Side-chain replacements in a minibinder against an HxlR family regulator

The target was an HxlR family transcriptional regulator from the Terrabacteria group.

Target sequence: MTRSRARDTNVCGVTAAIAVIDGKWKTALLWLLEPGPCRPGELRRRLPGLSEKVLTQALREMESDGLVHREMHPGMPLKTEYSLTTFGRELSEALAPLSDWGHRRLARITDSSPVT

Starting binder sequence: SREVREFSEALEQFAEAAGRIIGRARRRAEANPGNPALRREYERTERALMRTYREGLRVLGELIEEARRRAAQ

Folding the sequences together gives this model.
Amino acid sequence: MTRSRARDTNVCGVTAAIAVIDGKWKTALLWLLEPGPCRPGELRRRLPGLSEKVLTQALREMESDGLVHREMHPGMPLKTEYSLTTFGRELSEALAPLSDWGHRRLARITDSSPVT
Amino acid sequence: SREVREFSEALEQFAEAAGRIIGRARRRAEANPGNPALRREYERTERALMRTYREGLRVLGELIEEARRRAAQ
Repeated sequence: MTRSRARDTNVCGVTAAIAVIDGKWKTALLWLLEPGPCRPGELRRRLPGLSEKVLTQALREMESDGLVHREMHPGMPLKTEYSLTTFGRELSEALAPLSDWGHRRLARITDSSPVT
Repeated sequence: SREVREFSEALEQFAEAAGRIIGRARRRAEANPGNPALRREYERTERALMRTYREGLRVLGELIEEARRRAAQ
């Protein structure tokens, strides 16, 4: 019973809130980076469906926008970590009402009576 | 519609927070004119937050159009 229509409706509501910062993955990345620095592989494992190519592009765009800081540690293999800048943390906090709206809308669409 | 009102409120809260963030970045750069990195940080901050706000306005417009389409049915 999976419907393209239901996914399109979700895209309108939830994706709209996520797209406020130029893509569903960037909002999720802000959230995952709030506790501290992460390597790209860890971010990919926490975000099923996110390809390495898309992740790399999103992180580079976020770096260009001043949202994240990239630190490279010499070694074999090269170890790269990303962390939020002060601006990235402020943006993440500012986006909370939009994110909450998106999650409430998704819950209403997928489940008429969310208990938790 | 409820969707339009709820998103509009969320976007207004974002705009208020964004204004505070931009203002802080601008004041910091103006207080430190000998540090051009702060000017660049302010400009990047403003650009990113304004892009986000514009995308929010586009989304709001889509929600309004959807509500009007439903009312016409």

All structures and binding changes described here were predicted by computation, not observed in experiments.

Step 1. The replacement E6→F was made in the first helix of the starting binder, which served as the baseline. E6 had formed a salt bridge with target R108. Predicted affinity was lower with phenylalanine. The variant could not be placed on the target with confidence, so its contacts were unknown, but a neutral ring probably made a poor substitute for a carboxylate paired with arginine.

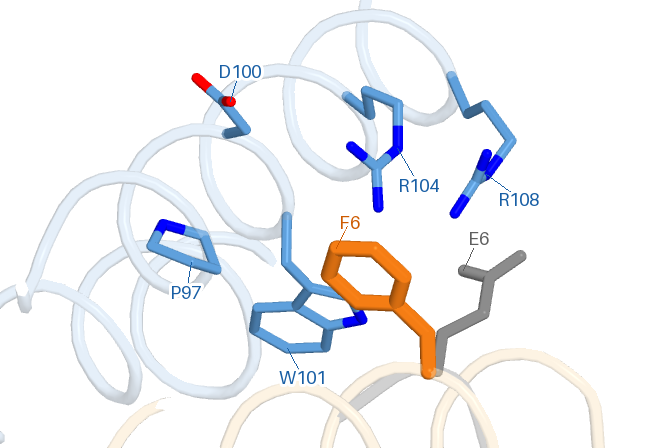
E6→F laid onto the baseline pose, with the old side chain in gray, the new one in orange, and target P97, D100, W101, R104 and R108 in blue. Dashes in these pictures mark polar contacts in a single prediction; the discussion ignores those that don't recur across predictions.

Step 2. E6→Q exchanged the same partner of target R108 for an amide of nearly equal size. This was predicted to weaken binding, and the baseline was kept. No reliable complex emerged. Glutamine preserves the reach of glutamate and can still form hydrogen bonds, so the result suggested that the negative charge itself mattered.

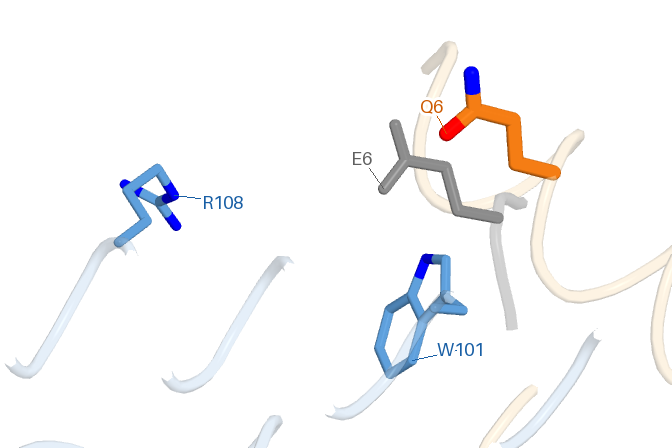
Binder replacement E6→Q, shown with target W101 and R108.

Step 3. With E6→D, the acid that had paired with target R108 kept its charge and became one methylene shorter. The replacement was computed to be unfavorable, and the binding geometry was uncertain. Taken together, the three variants implied that binder position 6 needed both a negative charge and enough length to bring it to the arginine. E6 stayed.

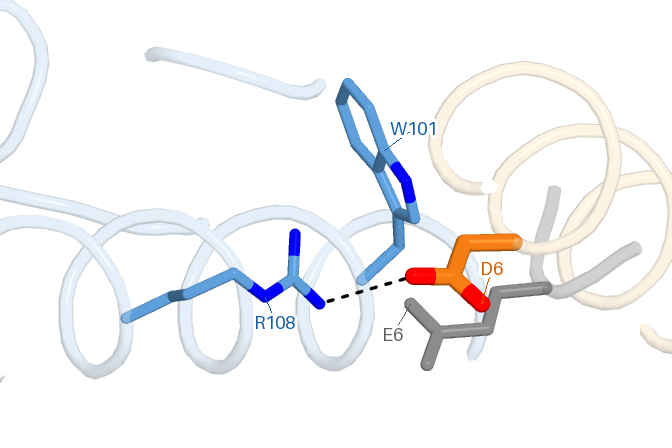
Binder replacement E6→D, shown with target W101 and R108.

Step 4. L63→D and E66→L were made together in the binder's second helix. L63 had rested against target W101, while E66 had no consistent partner on the target. The pair lowered predicted affinity and was dropped. No dependable pose was obtained. Putting a carboxylate where leucine had covered an indole ring could have been costly, although that effect could not be separated from the change at position 66.

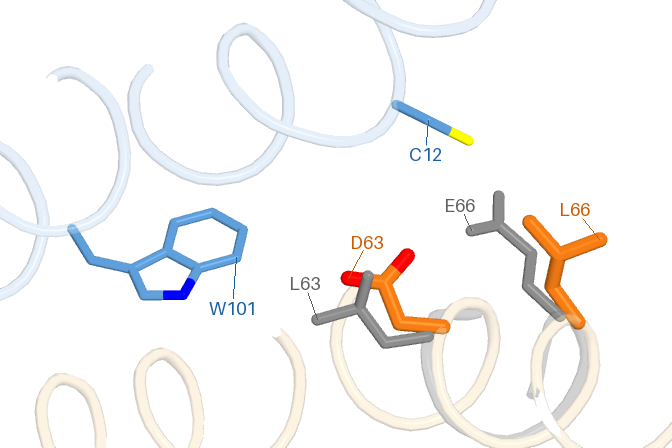
L63→D and E66→L superimposed on the baseline pose, with target C12 and W101.

Step 5. E3→I and E55→D altered one residue in each binder helix. E3 had lain against target R105 and formed a salt bridge with it, and E55 had touched target V20 near the like-charged D22. The combination was predicted to weaken binding, so neither replacement was kept. Its contacts could not be assigned. Loss of the charge pair at position 3 was a plausible cause, but the shorter acid at position 55 might also have contributed.

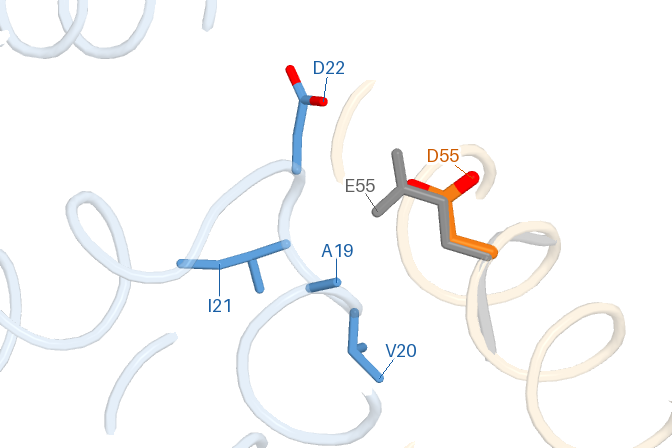
E55→D from the double variant, laid onto the baseline pose with target A19, V20, I21 and D22.

Step 6. The binder received F7→V along with E66→S. The ring of F7 had packed against target L98 and W101, whereas E66 had made no lasting contact. Predicted affinity fell, and the baseline stood. The variant had no well-defined placement. Valine is much smaller than phenylalanine and less suited to a helix, so it may have left the nonpolar patch poorly covered, though the serine could have shared the blame.

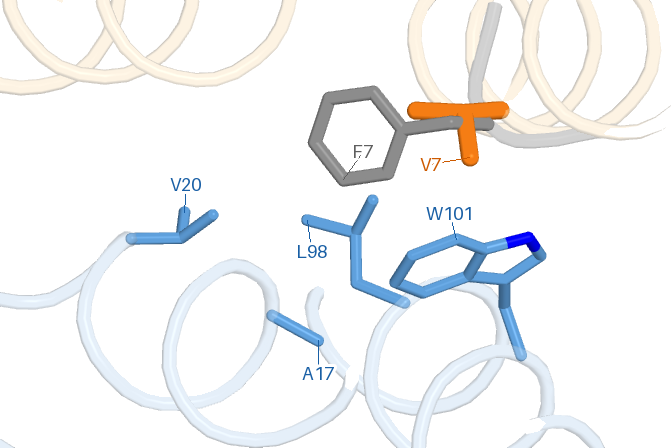
F7→V from the double variant, overlaid on the baseline pose with target A17, V20, L98 and W101.

Step 7. L49→K put a charged residue in the second helix, where the binder's leucine had leaned on target F87. Lysine was computed to be unfavorable and was not retained. Without a trustworthy complex, the explanation rested on general chemistry: an ammonium group is costly to remove from water, and a long, flexible chain probably matched this spot less well than compact leucine.

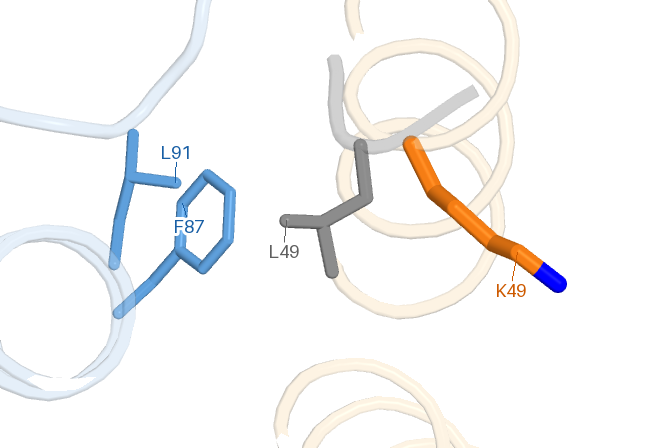
L49→K placed on the baseline pose, with target F87 and L91.

Step 8. E66→F changed, on its own, the binder glutamate that had lacked a steady target partner. Predicted affinity was lower, and E66 was kept. The variant's pose was unresolved, and the baseline contacts did not explain the loss. The result did show that position 66 could matter, a reason for caution in attributing the outcomes of steps 4 and 6 to the other replacement in each pair.

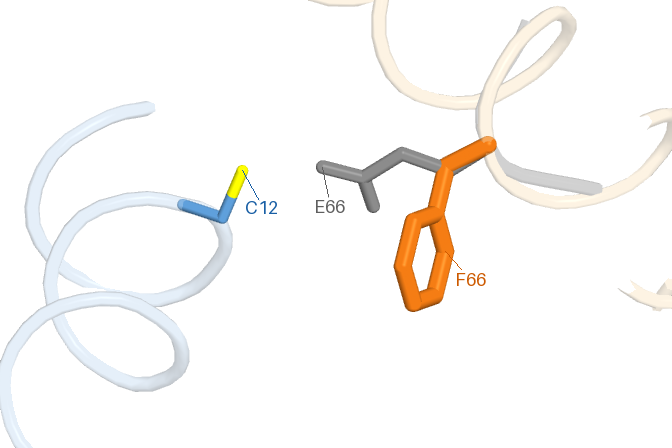
E66→F laid onto the baseline pose, with target C12.

Step 9. L49→Y exchanged the binder leucine that touched target F87 for an aromatic residue. Tyrosine was predicted to weaken binding, leaving the starting design as the baseline. No convincing arrangement of the complex was found. Since lysine had also fared poorly, the site seemed to prefer a fully nonpolar side chain of moderate size to a longer one with a polar tip.

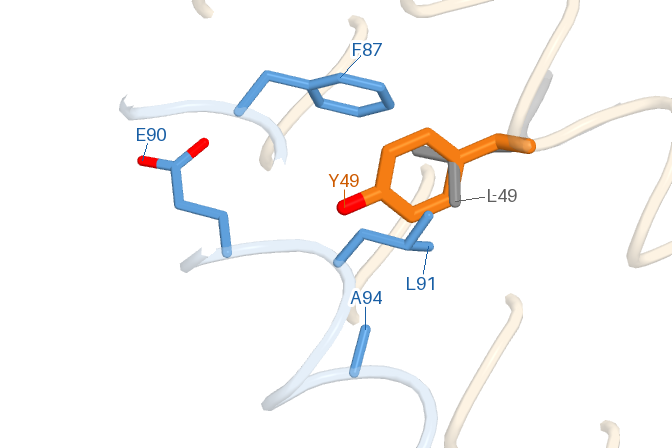
Binder replacement L49→Y, shown with target F87, E90, L91 and A94.

Step 10. T45→I lay one helical turn from binder L49, at a threonine that also contacted target F87. Predicted affinity was much higher, and this variant became the baseline. I45 packed against the same phenylalanine, so the gain came without a new partner. Isoleucine keeps the branched shape of threonine but has an ethyl group in place of the hydroxyl, which probably gave the ring a larger and more uniformly nonpolar surface to rest on.

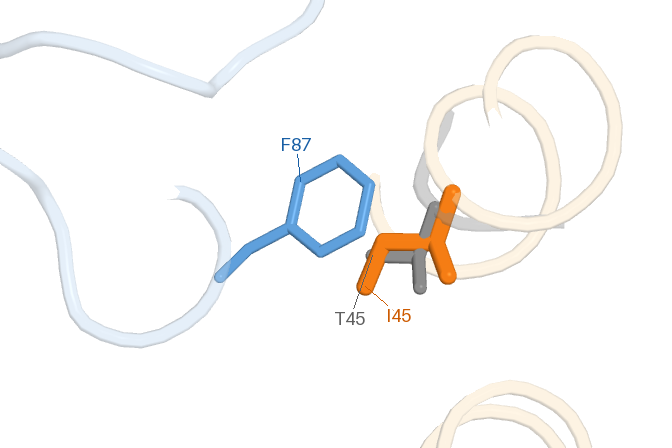
Binder replacement T45→I, shown with target F87.

Step 11. On the baseline carrying I45, E3→Q was combined with L11→I. Binder E3 had made packing and salt-bridge contacts with target R105, and L11 had only grazed target L98. The pair was computed to be strongly unfavorable and was discarded. Its mode of binding was uncertain. As in step 5, a loss accompanied removal of the charge at position 3, but again a second replacement was present, and a β-branched residue at position 11 might have disturbed the helix or its packing.

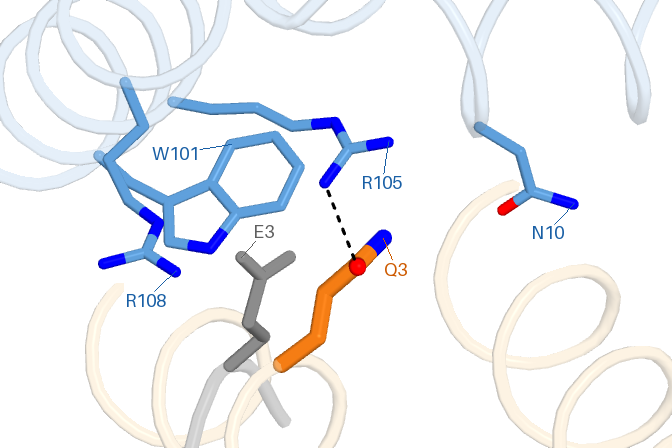
E3→Q from the double variant, shown with target N10, W101, R105 and R108.

Step 12. E3→D and F7→Y were introduced one turn apart in the binder's first helix. E3 had paired with target R105, and F7 had covered target L98 and W101. Together they were predicted to strengthen binding, and both entered the baseline. D3 formed salt bridges with target R105 and R108 and touched W101, while Y7 preserved the contacts with L98 and W101. Either the wider charge pairing or the added ring hydroxyl could have helped, and this step alone could not distinguish them.

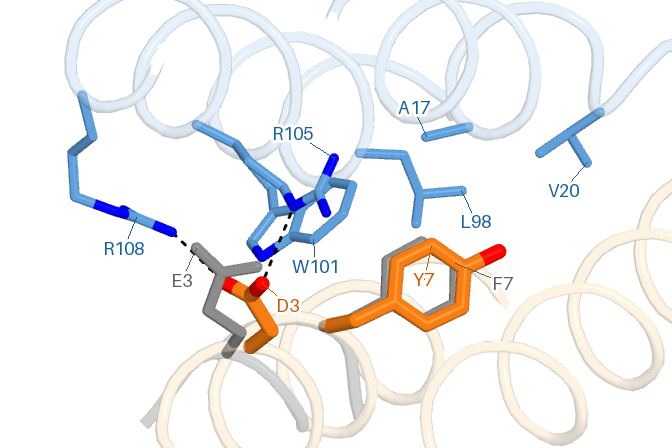
Binder replacements E3→D and F7→Y, shown with target A17, V20, L98, W101, R105 and R108.

Step 13. R51→P was made within the second helix, where the binder's arginine had formed a salt bridge with target D65. Predicted affinity was far lower, so R51 remained. Proline had no stable contact with the target. Elsewhere, binder L11 lost touch with target L98 and binder F14 with target L91, while binder E55 gained a contact with target A19. Proline lacks the backbone amide hydrogen that a helix needs, so a distortion may have shifted the interface and compounded the loss of the salt bridge.

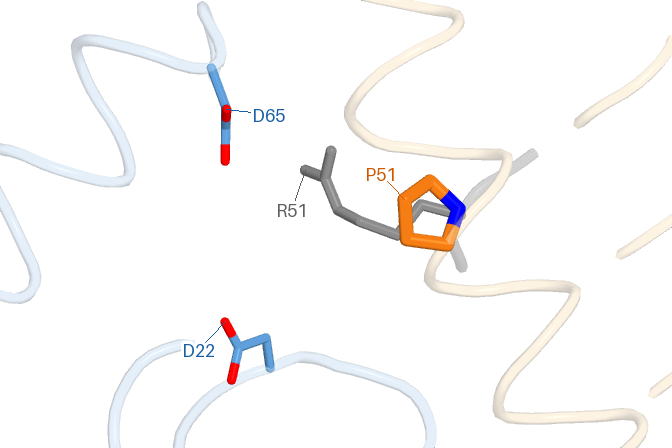
Binder replacement R51→P, shown with target D22 and D65.

Step 14. A48→V enlarged a binder alanine that sat against target F87, close to binder I45 and L49. The replacement was computed to be favorable and was carried into the baseline. V48 kept the contact with F87 and also reached target D65. Its extra methyl groups probably filled space that alanine had left open, extending the nonpolar cluster around the target's ring.

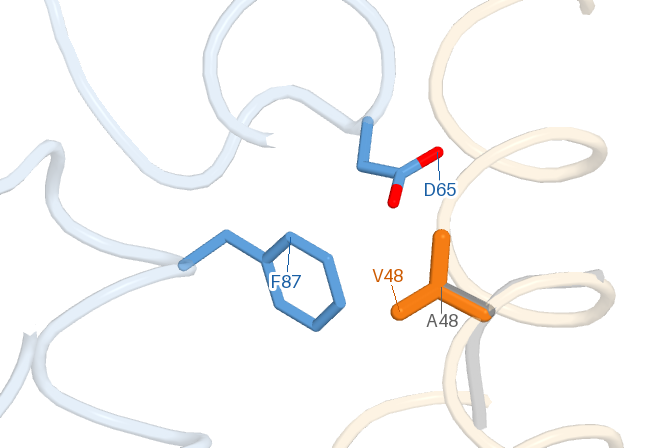
Binder replacement A48→V, shown with target D65 and F87.

Step 15. D3→E restored the original residue at binder position 3. The aspartate had packed against target W101 and R105 and formed salt bridges with R105 and R108. Predicted affinity was essentially unchanged, and the baseline kept D3. Glutamate held both salt bridges, touched W101 and added a backbone hydrogen bond with it, while binder R2 lost its packing against target R108. Either acid therefore seemed adequate. This pointed toward Y7 as the source of the gain in step 12, although the comparison was now made with V48 present.

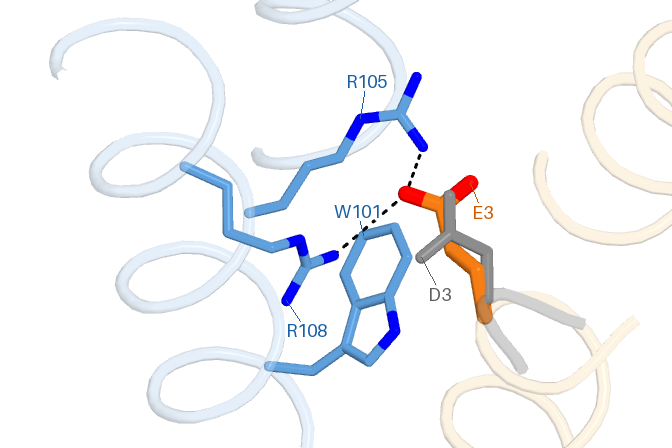
Binder replacement D3→E, shown with target W101, R105 and R108.

Step 16. A10→V added bulk in the first helix, where the binder's alanine had fitted against target P97 and L98. The change was computed to be about neutral and was not adopted. V10 retained those neighbors and reached target W101. Binder E6 also gained packing and a hydrogen bond with W101, and binder V59 met target A17. The added contacts brought no clear predicted benefit, perhaps because they were offset by the lower helix propensity of valine.

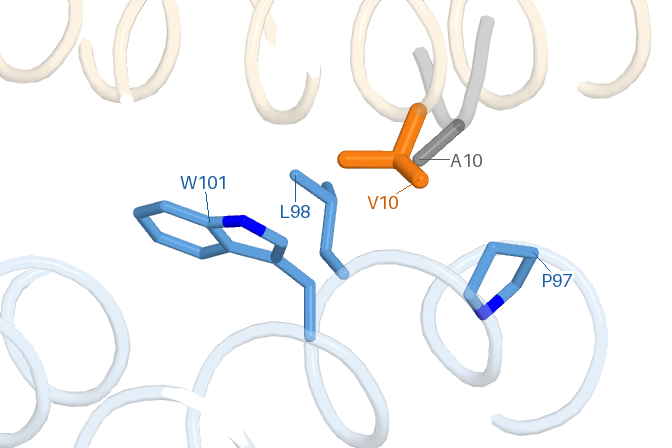
Binder replacement A10→V, shown with target P97, L98 and W101.

Step 17. Y7→R substituted a flexible, positively charged chain for the binder ring that spanned target L98 and W101. It was predicted to weaken binding greatly, and Y7 stayed. R7 still touched L98 but no longer packed against W101. The loss of aromatic packing was a likely cause, possibly made worse by bringing positive charge toward an arginine-rich part of the target. A preference for a ring at this position also fitted the valine variant in step 6.

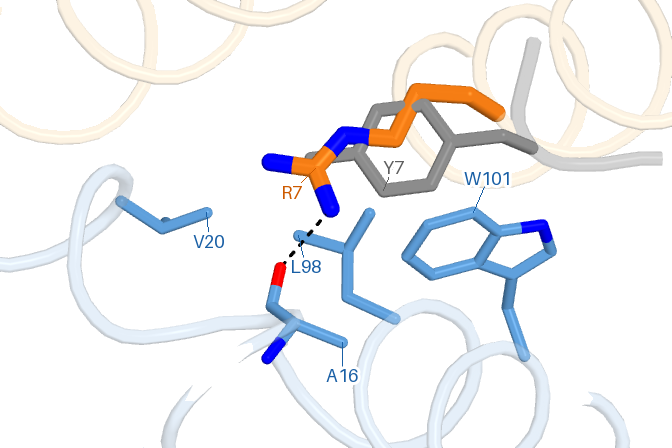
Binder replacement Y7→R, shown with target A16, V20, L98 and W101.

Step 18. F14→I reduced the size of a binder side chain that had contacted target L91, A94, L95 and L98. Predicted affinity stayed about level, and the baseline retained F14. I14 reached only L95 and L98, and binder A10 and L11 both lost contact with L98. Meanwhile, binder D3 gained a backbone hydrogen bond with target W101, and binder E6 a salt bridge with target R104. These polar contacts may have compensated for the thinner hydrophobic packing.

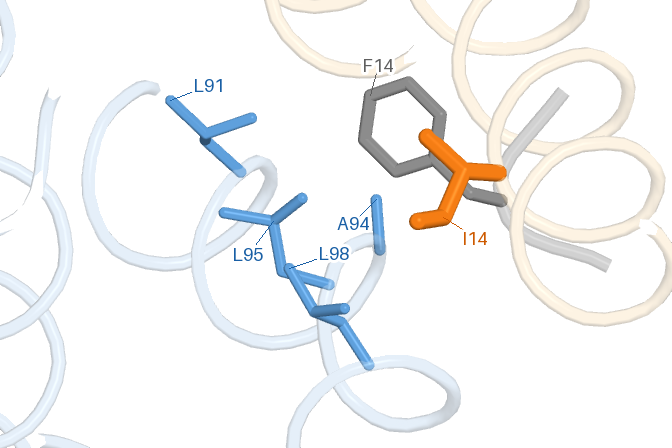
Binder replacement F14→I, shown with target L91, A94, L95 and L98.

The best design overall was the baseline established in step 14, carrying E3→D, F7→Y, T45→I and A48→V. Its predicted affinity was much higher than that of the starting binder, and its interface was modelled with confidence.

Final binder sequence: SRDVREYSEALEQFAEAAGRIIGRARRRAEANPGNPALRREYERIERVLMRTYREGLRVLGELIEEARRRAAQ

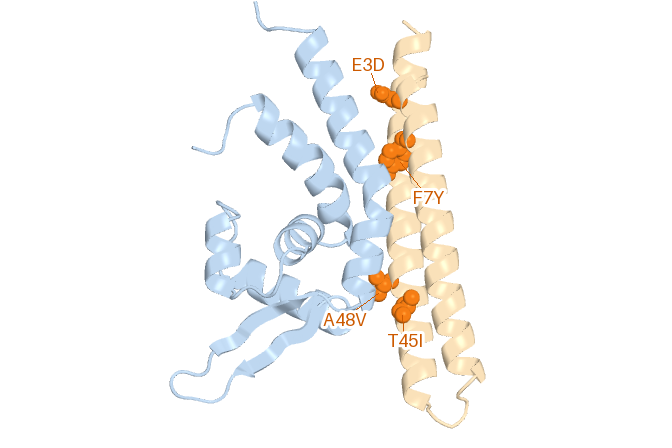
The whole final complex, with the target in pale blue, the binder in pale orange, and the side chains that differ from the start as orange spheres.

The predictions favored a binder that covered two nonpolar regions of the target. Around target F87, they preferred branched aliphatic residues at binder positions 45, 48 and 49, with isoleucine at 45 giving the largest gain. Binder I21 touched the same ring but was not varied. At target L98 and W101, they favored an aromatic residue at binder position 7, probably tyrosine over phenylalanine, with binder L63 also lying against W101. Between these regions there was more latitude: binder position 10 accepted alanine or valine, and position 14 phenylalanine or isoleucine.

Around this packing, the predictions favored complementary charges. Target R105 and R108 were best met by either acid at binder position 3 and specifically by glutamate at position 6, while binder R51 paired with target D65. Glutamate was also preferred at binder position 66, which formed a salt bridge with target R105 in the final model. The changes to avoid, by these predictions, were neutralizing or shortening E6, putting arginine at position 7, lysine or tyrosine at 49 or phenylalanine at 66, and interrupting the second helix with proline at 51.